Q: What is the target, and where does the binder sit?

A: The target is a DUF1573 domain-containing protein from Lutibacter, possibly just one domain of it. The binder, a nanobody, sits on a site made mostly of loops.

Q: Here is the target sequence: MKKNILFLLAIAFCTLSYSQNNQGILSFESETIDYGNIEQNADGNRYFVLTNTGNQPIIIEKIKSSCGCTVVSKPDKPILPNKTAKIKVNYATNRIGGFSKMITVYSNASEARKVVRIKGIVNSSKKNIASTTIK

And here is the starting nanobody: QVQLQESGGGLVQAGGSLRLSCTYSGQTSSIYYMGWFRQAPGKERETVATIDLKDGSTQYADAVKGRFTISRDNAKDTVYLEMNSLKPEDTAVYYCASFQRSSSGRASINWGQGTQVTVSS

Co-folded model of the target and the binder:
Amino acid sequence: MKKNILFLLAIAFCTLSYSQNNQGILSFESETIDYGNIEQNADGNRYFVLTNTGNQPIIIEKIKSSCGCTVVSKPDKPILPNKTAKIKVNYATNRIGGFSKMITVYSNASEARKVVRIKGIVNSSKKNIASTTIK
Amino acid sequence: QVQLQESGGGLVQAGGSLRLSCTYSGQTSSIYYMGWFRQAPGKERETVATIDLKDGSTQYADAVKGRFTISRDNAKDTVYLEMNSLKPEDTAVYYCASFQRSSSGRASINWGQGTQVTVSS
């Protein structure tokens, strides 16, 4: 009876060892960047900060963004395990009003298509600070 | 398809030197980055050194800086890891890896079978 319990514990221990996978894991510091209320033509550049928390290198294949949002730079070198990288994006802040844009990051990581967002409100710089009605 | 063959591992005394070789073949025109990685018993695989095949730039883990050198020989399609001042904690299976990107942008990593390095005190 005691030997069967010890044997079952040994089997369980072996199965835990088999759960280790060789994967890159792309972890964003924040999956949404909120610009808040900003003036027209304000600096539209922001950074997504990401870390590879897996055990396999990550290659960013491409990044797609919605109209009005441009990917300025992405990591071209592999993101090694436990290393941090940045994706620089720009929103066209000449466009008055509220915005919410999706950015899709394609990679060889465990979540091959990762969606992150930017949002905010661009106010008129000339006449008043009060926010414009979001359409 | 990319194929990788490591060689040069073995048993060496502390303070000694080894040179590992990784020969790559097959569809090698898509390779843009290569590296050496190692895994000791009971530990996760860790980065040792990397080389960018386009501009030749290199990176090293802190534990090996000043002792290990990664280099390449384009004529032989080979990447080397020169390992000097070896320590018992360098004992591991060493893996070569190639990083390739297709014309469509899809990326992949190929791993070699590994070569054992054992450093005795």

How are its mutants judged?

A: Each is built from and compared with the incumbent, the best design so far. All structures and binding outcomes here are predicted, and none is measured. Numbering runs sequentially along each chain, not by an antibody scheme.

Q: What does Y32H/S108V do to the nanobody?

A: Predicted affinity decreases. In CDR1, Y32 rests against target I59, whereas histidine finds no steady partner. In CDR3, V108 loses serine's faint touch on that same residue. Binder contacts with target P57 and P78 also thin out.

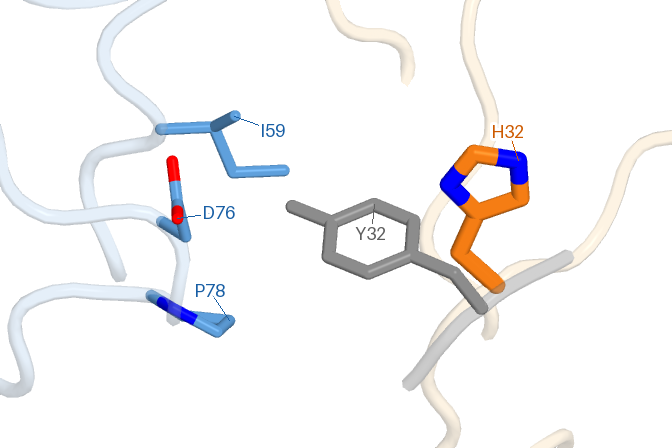
Y32H near target I59, D76 and P78, with the old side chain gray, the new one orange and target residues blue. These views use one predicted model apiece and draw its polar contacts as dashes; the text goes by what most predictions agree on, which may be fewer bonds.

Q: And Y33G/G105D?

A: Predicted affinity decreases sharply. Y33 lies against target K77 and P78, while G105 grazes target E61. The mutant cannot be placed reliably; losing the ring or bringing an acid near that glutamate could be responsible.

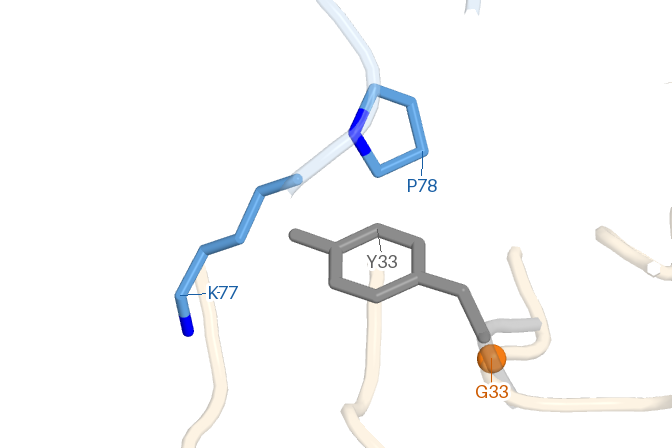
Y33G, laid onto the earlier pose, beside target K77 and P78.

Q: What about Y33F/A107V/I109D?

A: Predicted affinity increases, making this the incumbent. F33 still meets target K77 and P78. V107 keeps alanine's packing against target I59 and E61 and its backbone hydrogen bond to the latter, and also reaches target N108. D109 trades packing on target Q56 and P57 for a hydrogen bond to that glutamine. The pose shifts, giving binder D55 a salt bridge to target K77 and separating binder R101 from the like-charged target K74. Any of these changes could contribute.

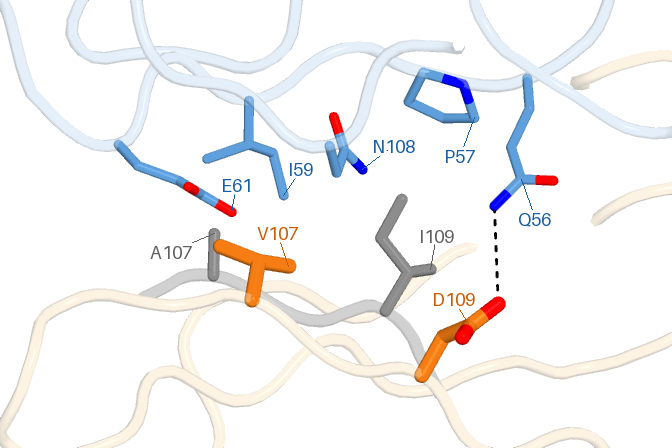
A107V/I109D with target Q56, P57, I59, E61 and N108.

Q: How does F99L/V107W fare?

A: There is a large decrease in predicted affinity, with no dependable pose. F99 and V107 both cover target I59 from CDR3. Leucine may cover too little, or tryptophan may crowd the patch.

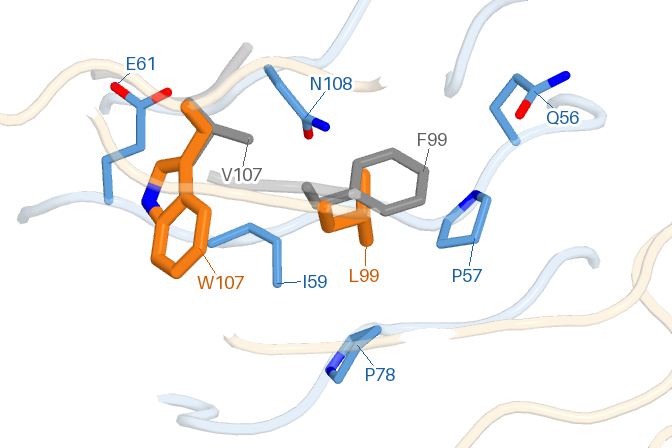
F99L/V107W among target P57, I59, E61 and N108.

Q: What does F33Y do alone?

A: Predicted affinity decreases steeply, and the binder's placement becomes uncertain. The added hydroxyl may suit target K77 and P78 poorly in the shifted pose. Tyrosine packs there in the starting design, so the effect seems to depend on context.

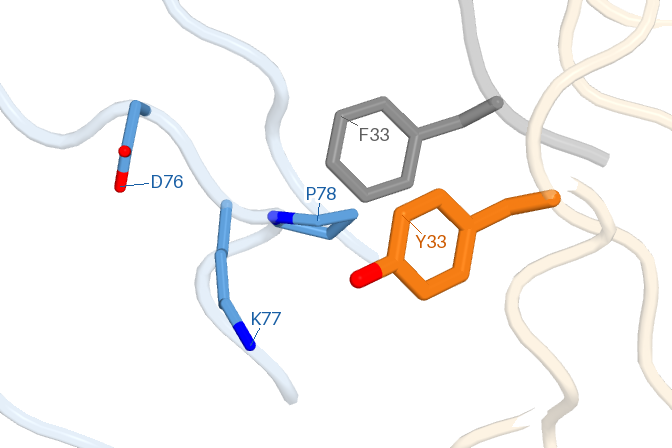
F33Y beside target D76, K77 and P78.

Q: And F33M/R106F/V107I?

A: Predicted affinity decreases greatly. The substitutions replace the ring against target K77 and P78, an arginine brushing target E61, and the valine against target I59. Without a trustworthy pose, the cause is unclear.

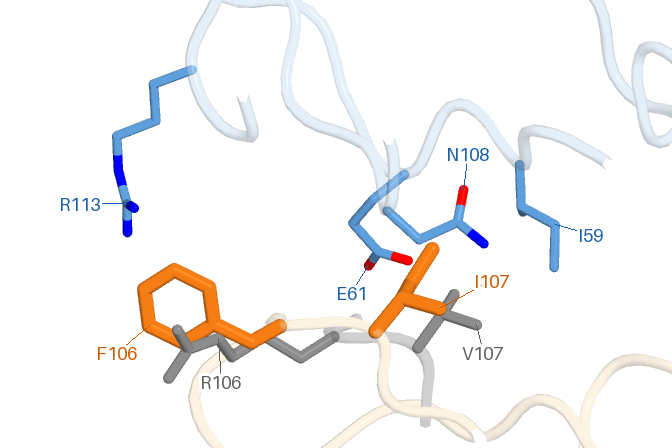
R106F/V107I with target I59, E61, N108 and R113.

Q: What happens with D52A/R106H/V107M?

A: This mutant shows a sharp decrease in predicted affinity and has no reliable placement. Alanine cannot keep the salt bridge from D52, in CDR2, to target K77. Methionine may also fit valine's spot poorly, while R106 has little contact to lose.

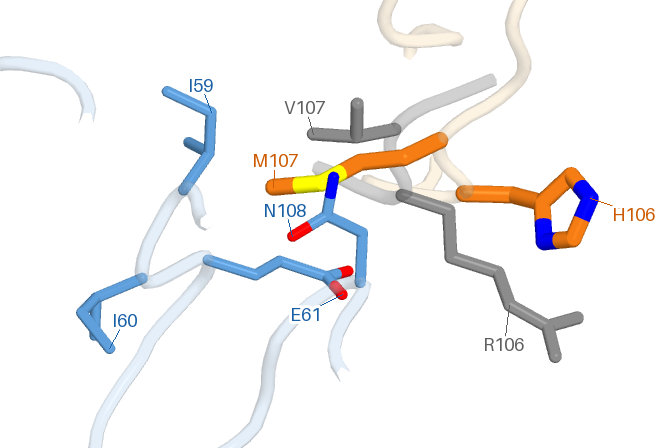
R106H/V107M near target I59, E61 and N108.

Q: How about F33L/D55E?

A: Predicted affinity decreases markedly, and no convincing complex emerges. Both original residues meet target K77, F33 by packing and D55 by a salt bridge. Hydrophobicity and charge are preserved, so shape or reach may matter.

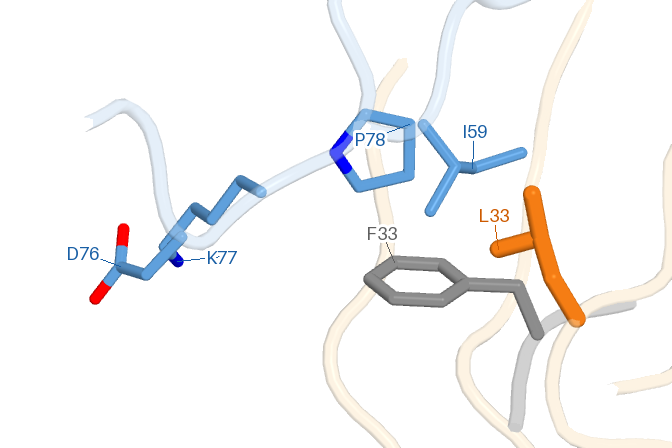
F33L with target I59, D76, K77 and P78.

Q: And F33A?

A: The decrease in predicted affinity is large. Alanine leaves target K77 and only skims target P78. Hydrogen bonds to target P78 and E61 vanish too, as does binder D62's salt bridge to target K83, suggesting that the ring seats the wider interface.

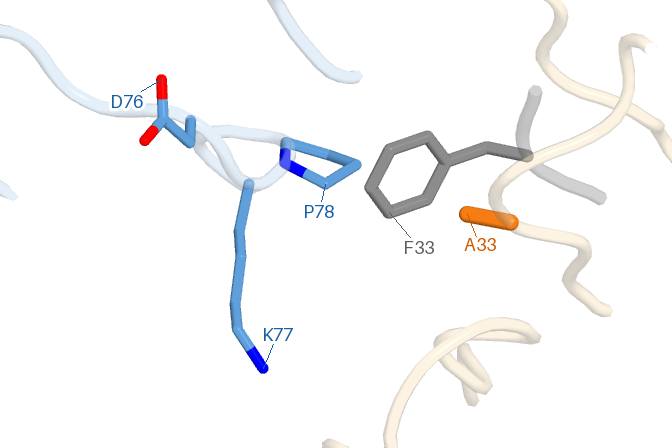
F33A beside target D76, K77 and P78.

Q: What does S108T do?

A: It increases predicted affinity and is carried forward. Neither serine nor threonine steadily touches the target, but binder F33 exchanges target K77 for target P57 and I59. The branched threonine may shape CDR3, though its own contacts offer no explanation.

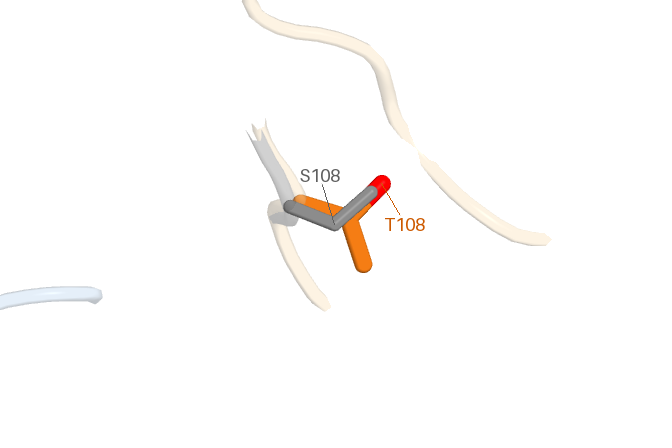
S108T, with no target residue close enough to draw.

Q: What about S57R/V107L?

A: Predicted affinity decreases sharply, leaving the pose unresolved. Binder S57 hydrogen-bonds to target K77, which arginine might repel. Leucine may also fit worse than valine against target I59, E61 and N108.

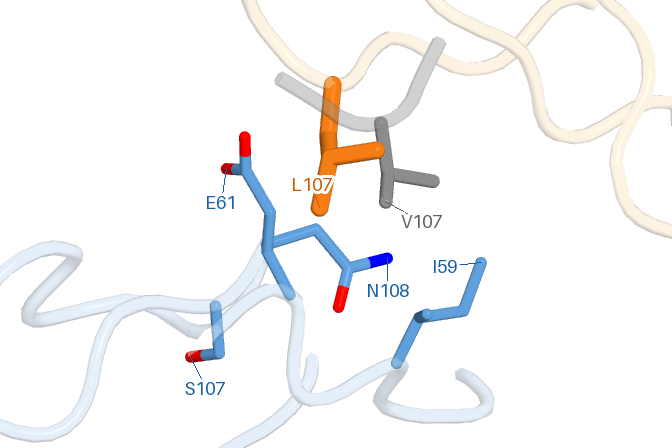
V107L with target I59, E61, S107 and N108.

Q: And F33G/F99I/G105S?

A: A steep decrease in predicted affinity follows, without a credible pose. Two rings that cover target I59 disappear together, which probably matters more than altering G105's glancing contact with target E61.

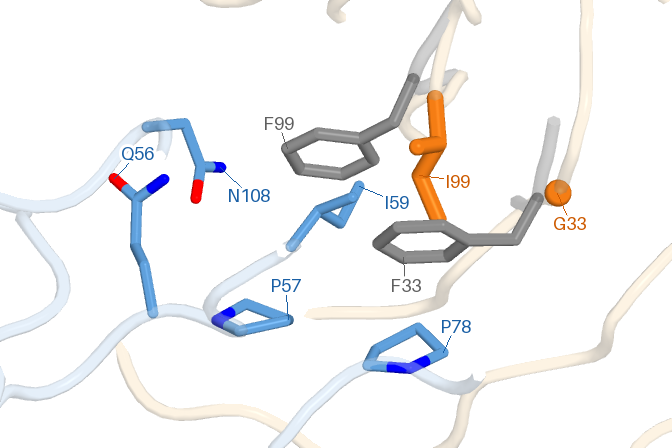
F33G/F99I, laid onto the earlier pose, near target P57, I59 and P78.

Q: How does T58A/R106K compare?

A: Predicted affinity increases, and both substitutions join the incumbent. Binder position 58 has no stable target contact before or after, and lysine, like arginine, only brushes target E61. The contacts do not explain the gain.

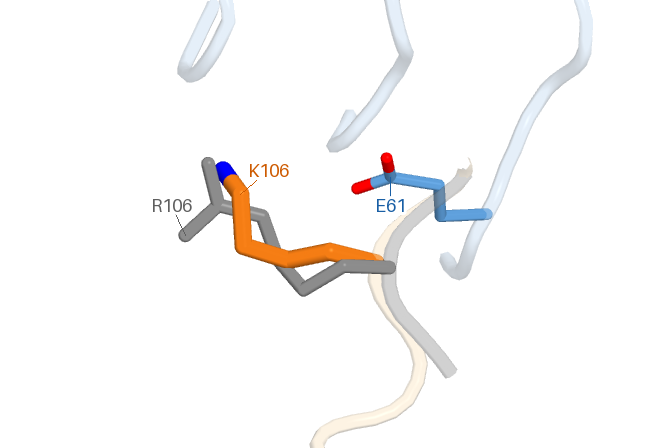
R106K beside target E61.

Q: What happens with T50F/D55S/V107I?

A: Predicted affinity decreases greatly. F50 meets target P57 and P78 instead of threonine's partner, target L80. S55 gives up the salt bridge to target K77, while I107 keeps valine's contacts. Framework residues R45 and T47 lose their hydrogen bonds to target N55, perhaps because the bulky ring displaces that face.

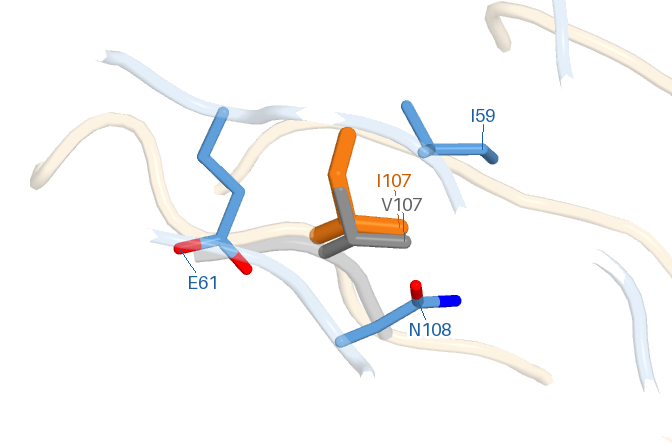
V107I with target I59, E61 and N108.

Q: And F33G/Q59M?

A: Predicted affinity shows a large decrease, and the placement is unreliable. Glycine removes the ring lying against target I59, K77 and P78. Binder Q59 touches target L80 and hydrogen-bonds to the backbone of target P78, a bond methionine's side chain is unlikely to replace.

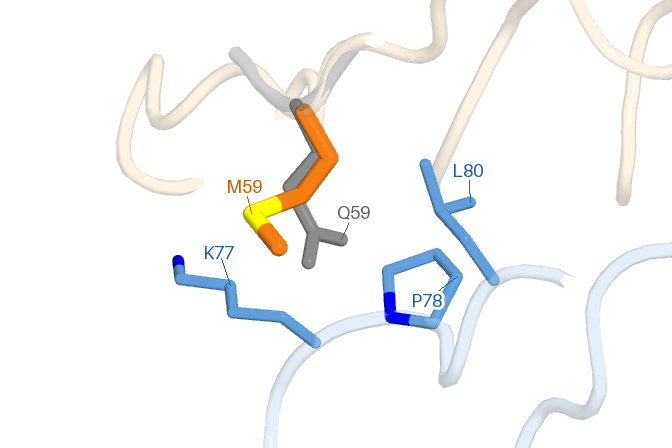
Q59M, laid onto the earlier pose, near target K77, P78 and L80.

Q: What does D52S do?

A: It decreases predicted affinity. Serine loses the salt bridge to target K77, binder D55 and S57 also let go of that lysine, and binder T50 leaves target L80. D52 appears to organize this part of CDR2.

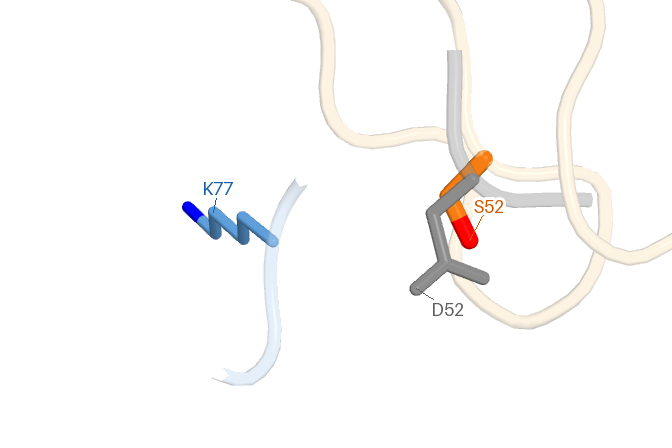
D52S beside target K77.

Q: How about Y32P/T50I?

A: Predicted affinity increases, and this mutant becomes the incumbent. Proline gives up tyrosine's contact with target I59. I50 keeps target L80 and adds target P57 and P78, while binder T47 moves from target P57 to L80. Isoleucine plausibly suits this nonpolar patch, although neither substitution is tested alone.

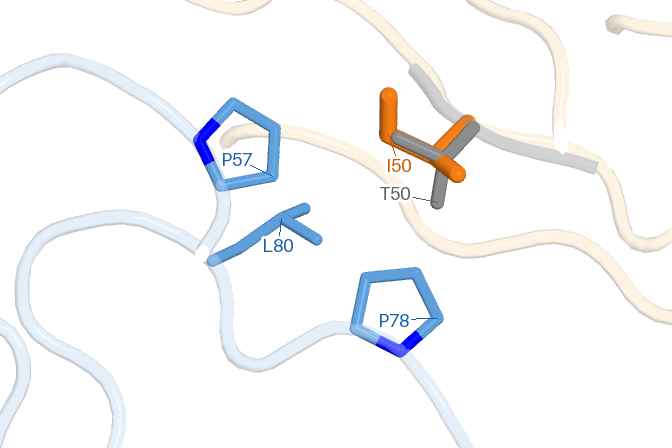
T50I with target P57, P78 and L80.

Q: And D52Y/F99V/V107I?

A: Predicted affinity decreases sharply, with no well-defined pose. The mutant removes an acid paired with target K77 and a ring against target P57 and I59, and enlarges the side chain beside target E61. Any of these could be costly.

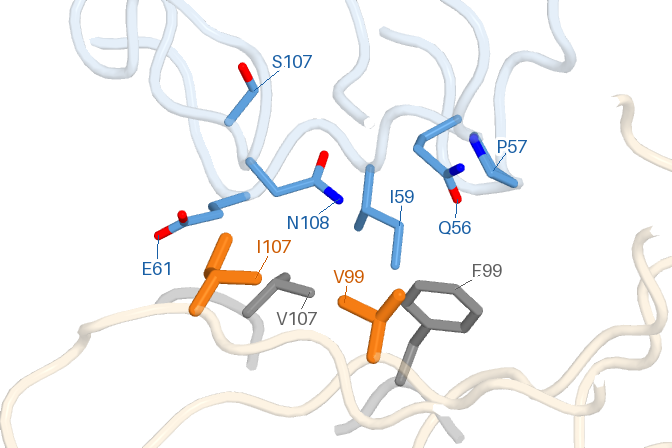
F99V/V107I among target P57, I59, E61 and N108.

Q: Which design comes out best overall?

A: It carries Y32P/Y33F/T50I/T58A/R106K/A107V/S108T/I109D, with a confidently modelled interface and a large increase in predicted affinity over the start. Its sequence is: QVQLQESGGGLVQAGGSLRLSCTYSGQTSSIPFMGWFRQAPGKERETVAIIDLKDGSAQYADAVKGRFTISRDNAKDTVYLEMNSLKPEDTAVYYCASFQRSSSGKVTDNWGQGTQVTVSS

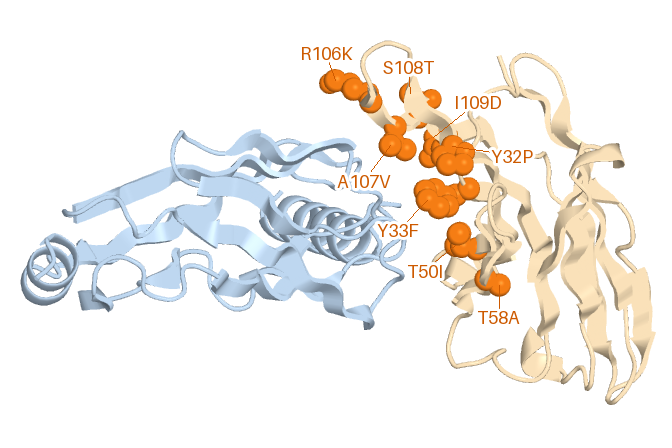
The whole final complex, with the target pale blue, the binder pale orange and side chains that differ from the start as orange spheres.

Q: What does this target want from a binder?

A: The predictions favor nonpolar cover over target P57, I59, P78 and L80, supplied by binder F33, I50, F99 and V107, with framework F37 and T47. The case for phenylalanine at 33 is clearest, since tyrosine and alanine each lower predicted affinity alone. The preferences at 50, 99 and 107 rest on combined substitutions.

Around that patch, they favor polar partners: binder D52, D55 and S57 for target K77, binder D62 for target K83, and binder D109 for target Q56. Hydrogen bonds involving backbone atoms tie binder R45 and T47 to target N55, binder Q59 to target P78, and binder V107 to target E61.

They argue against replacing F33 or removing the acid at 52. More tentatively, they disfavor altering D55, placing a positive charge near target K77, putting a ring at 50, shrinking F99, or going larger than valine at 107.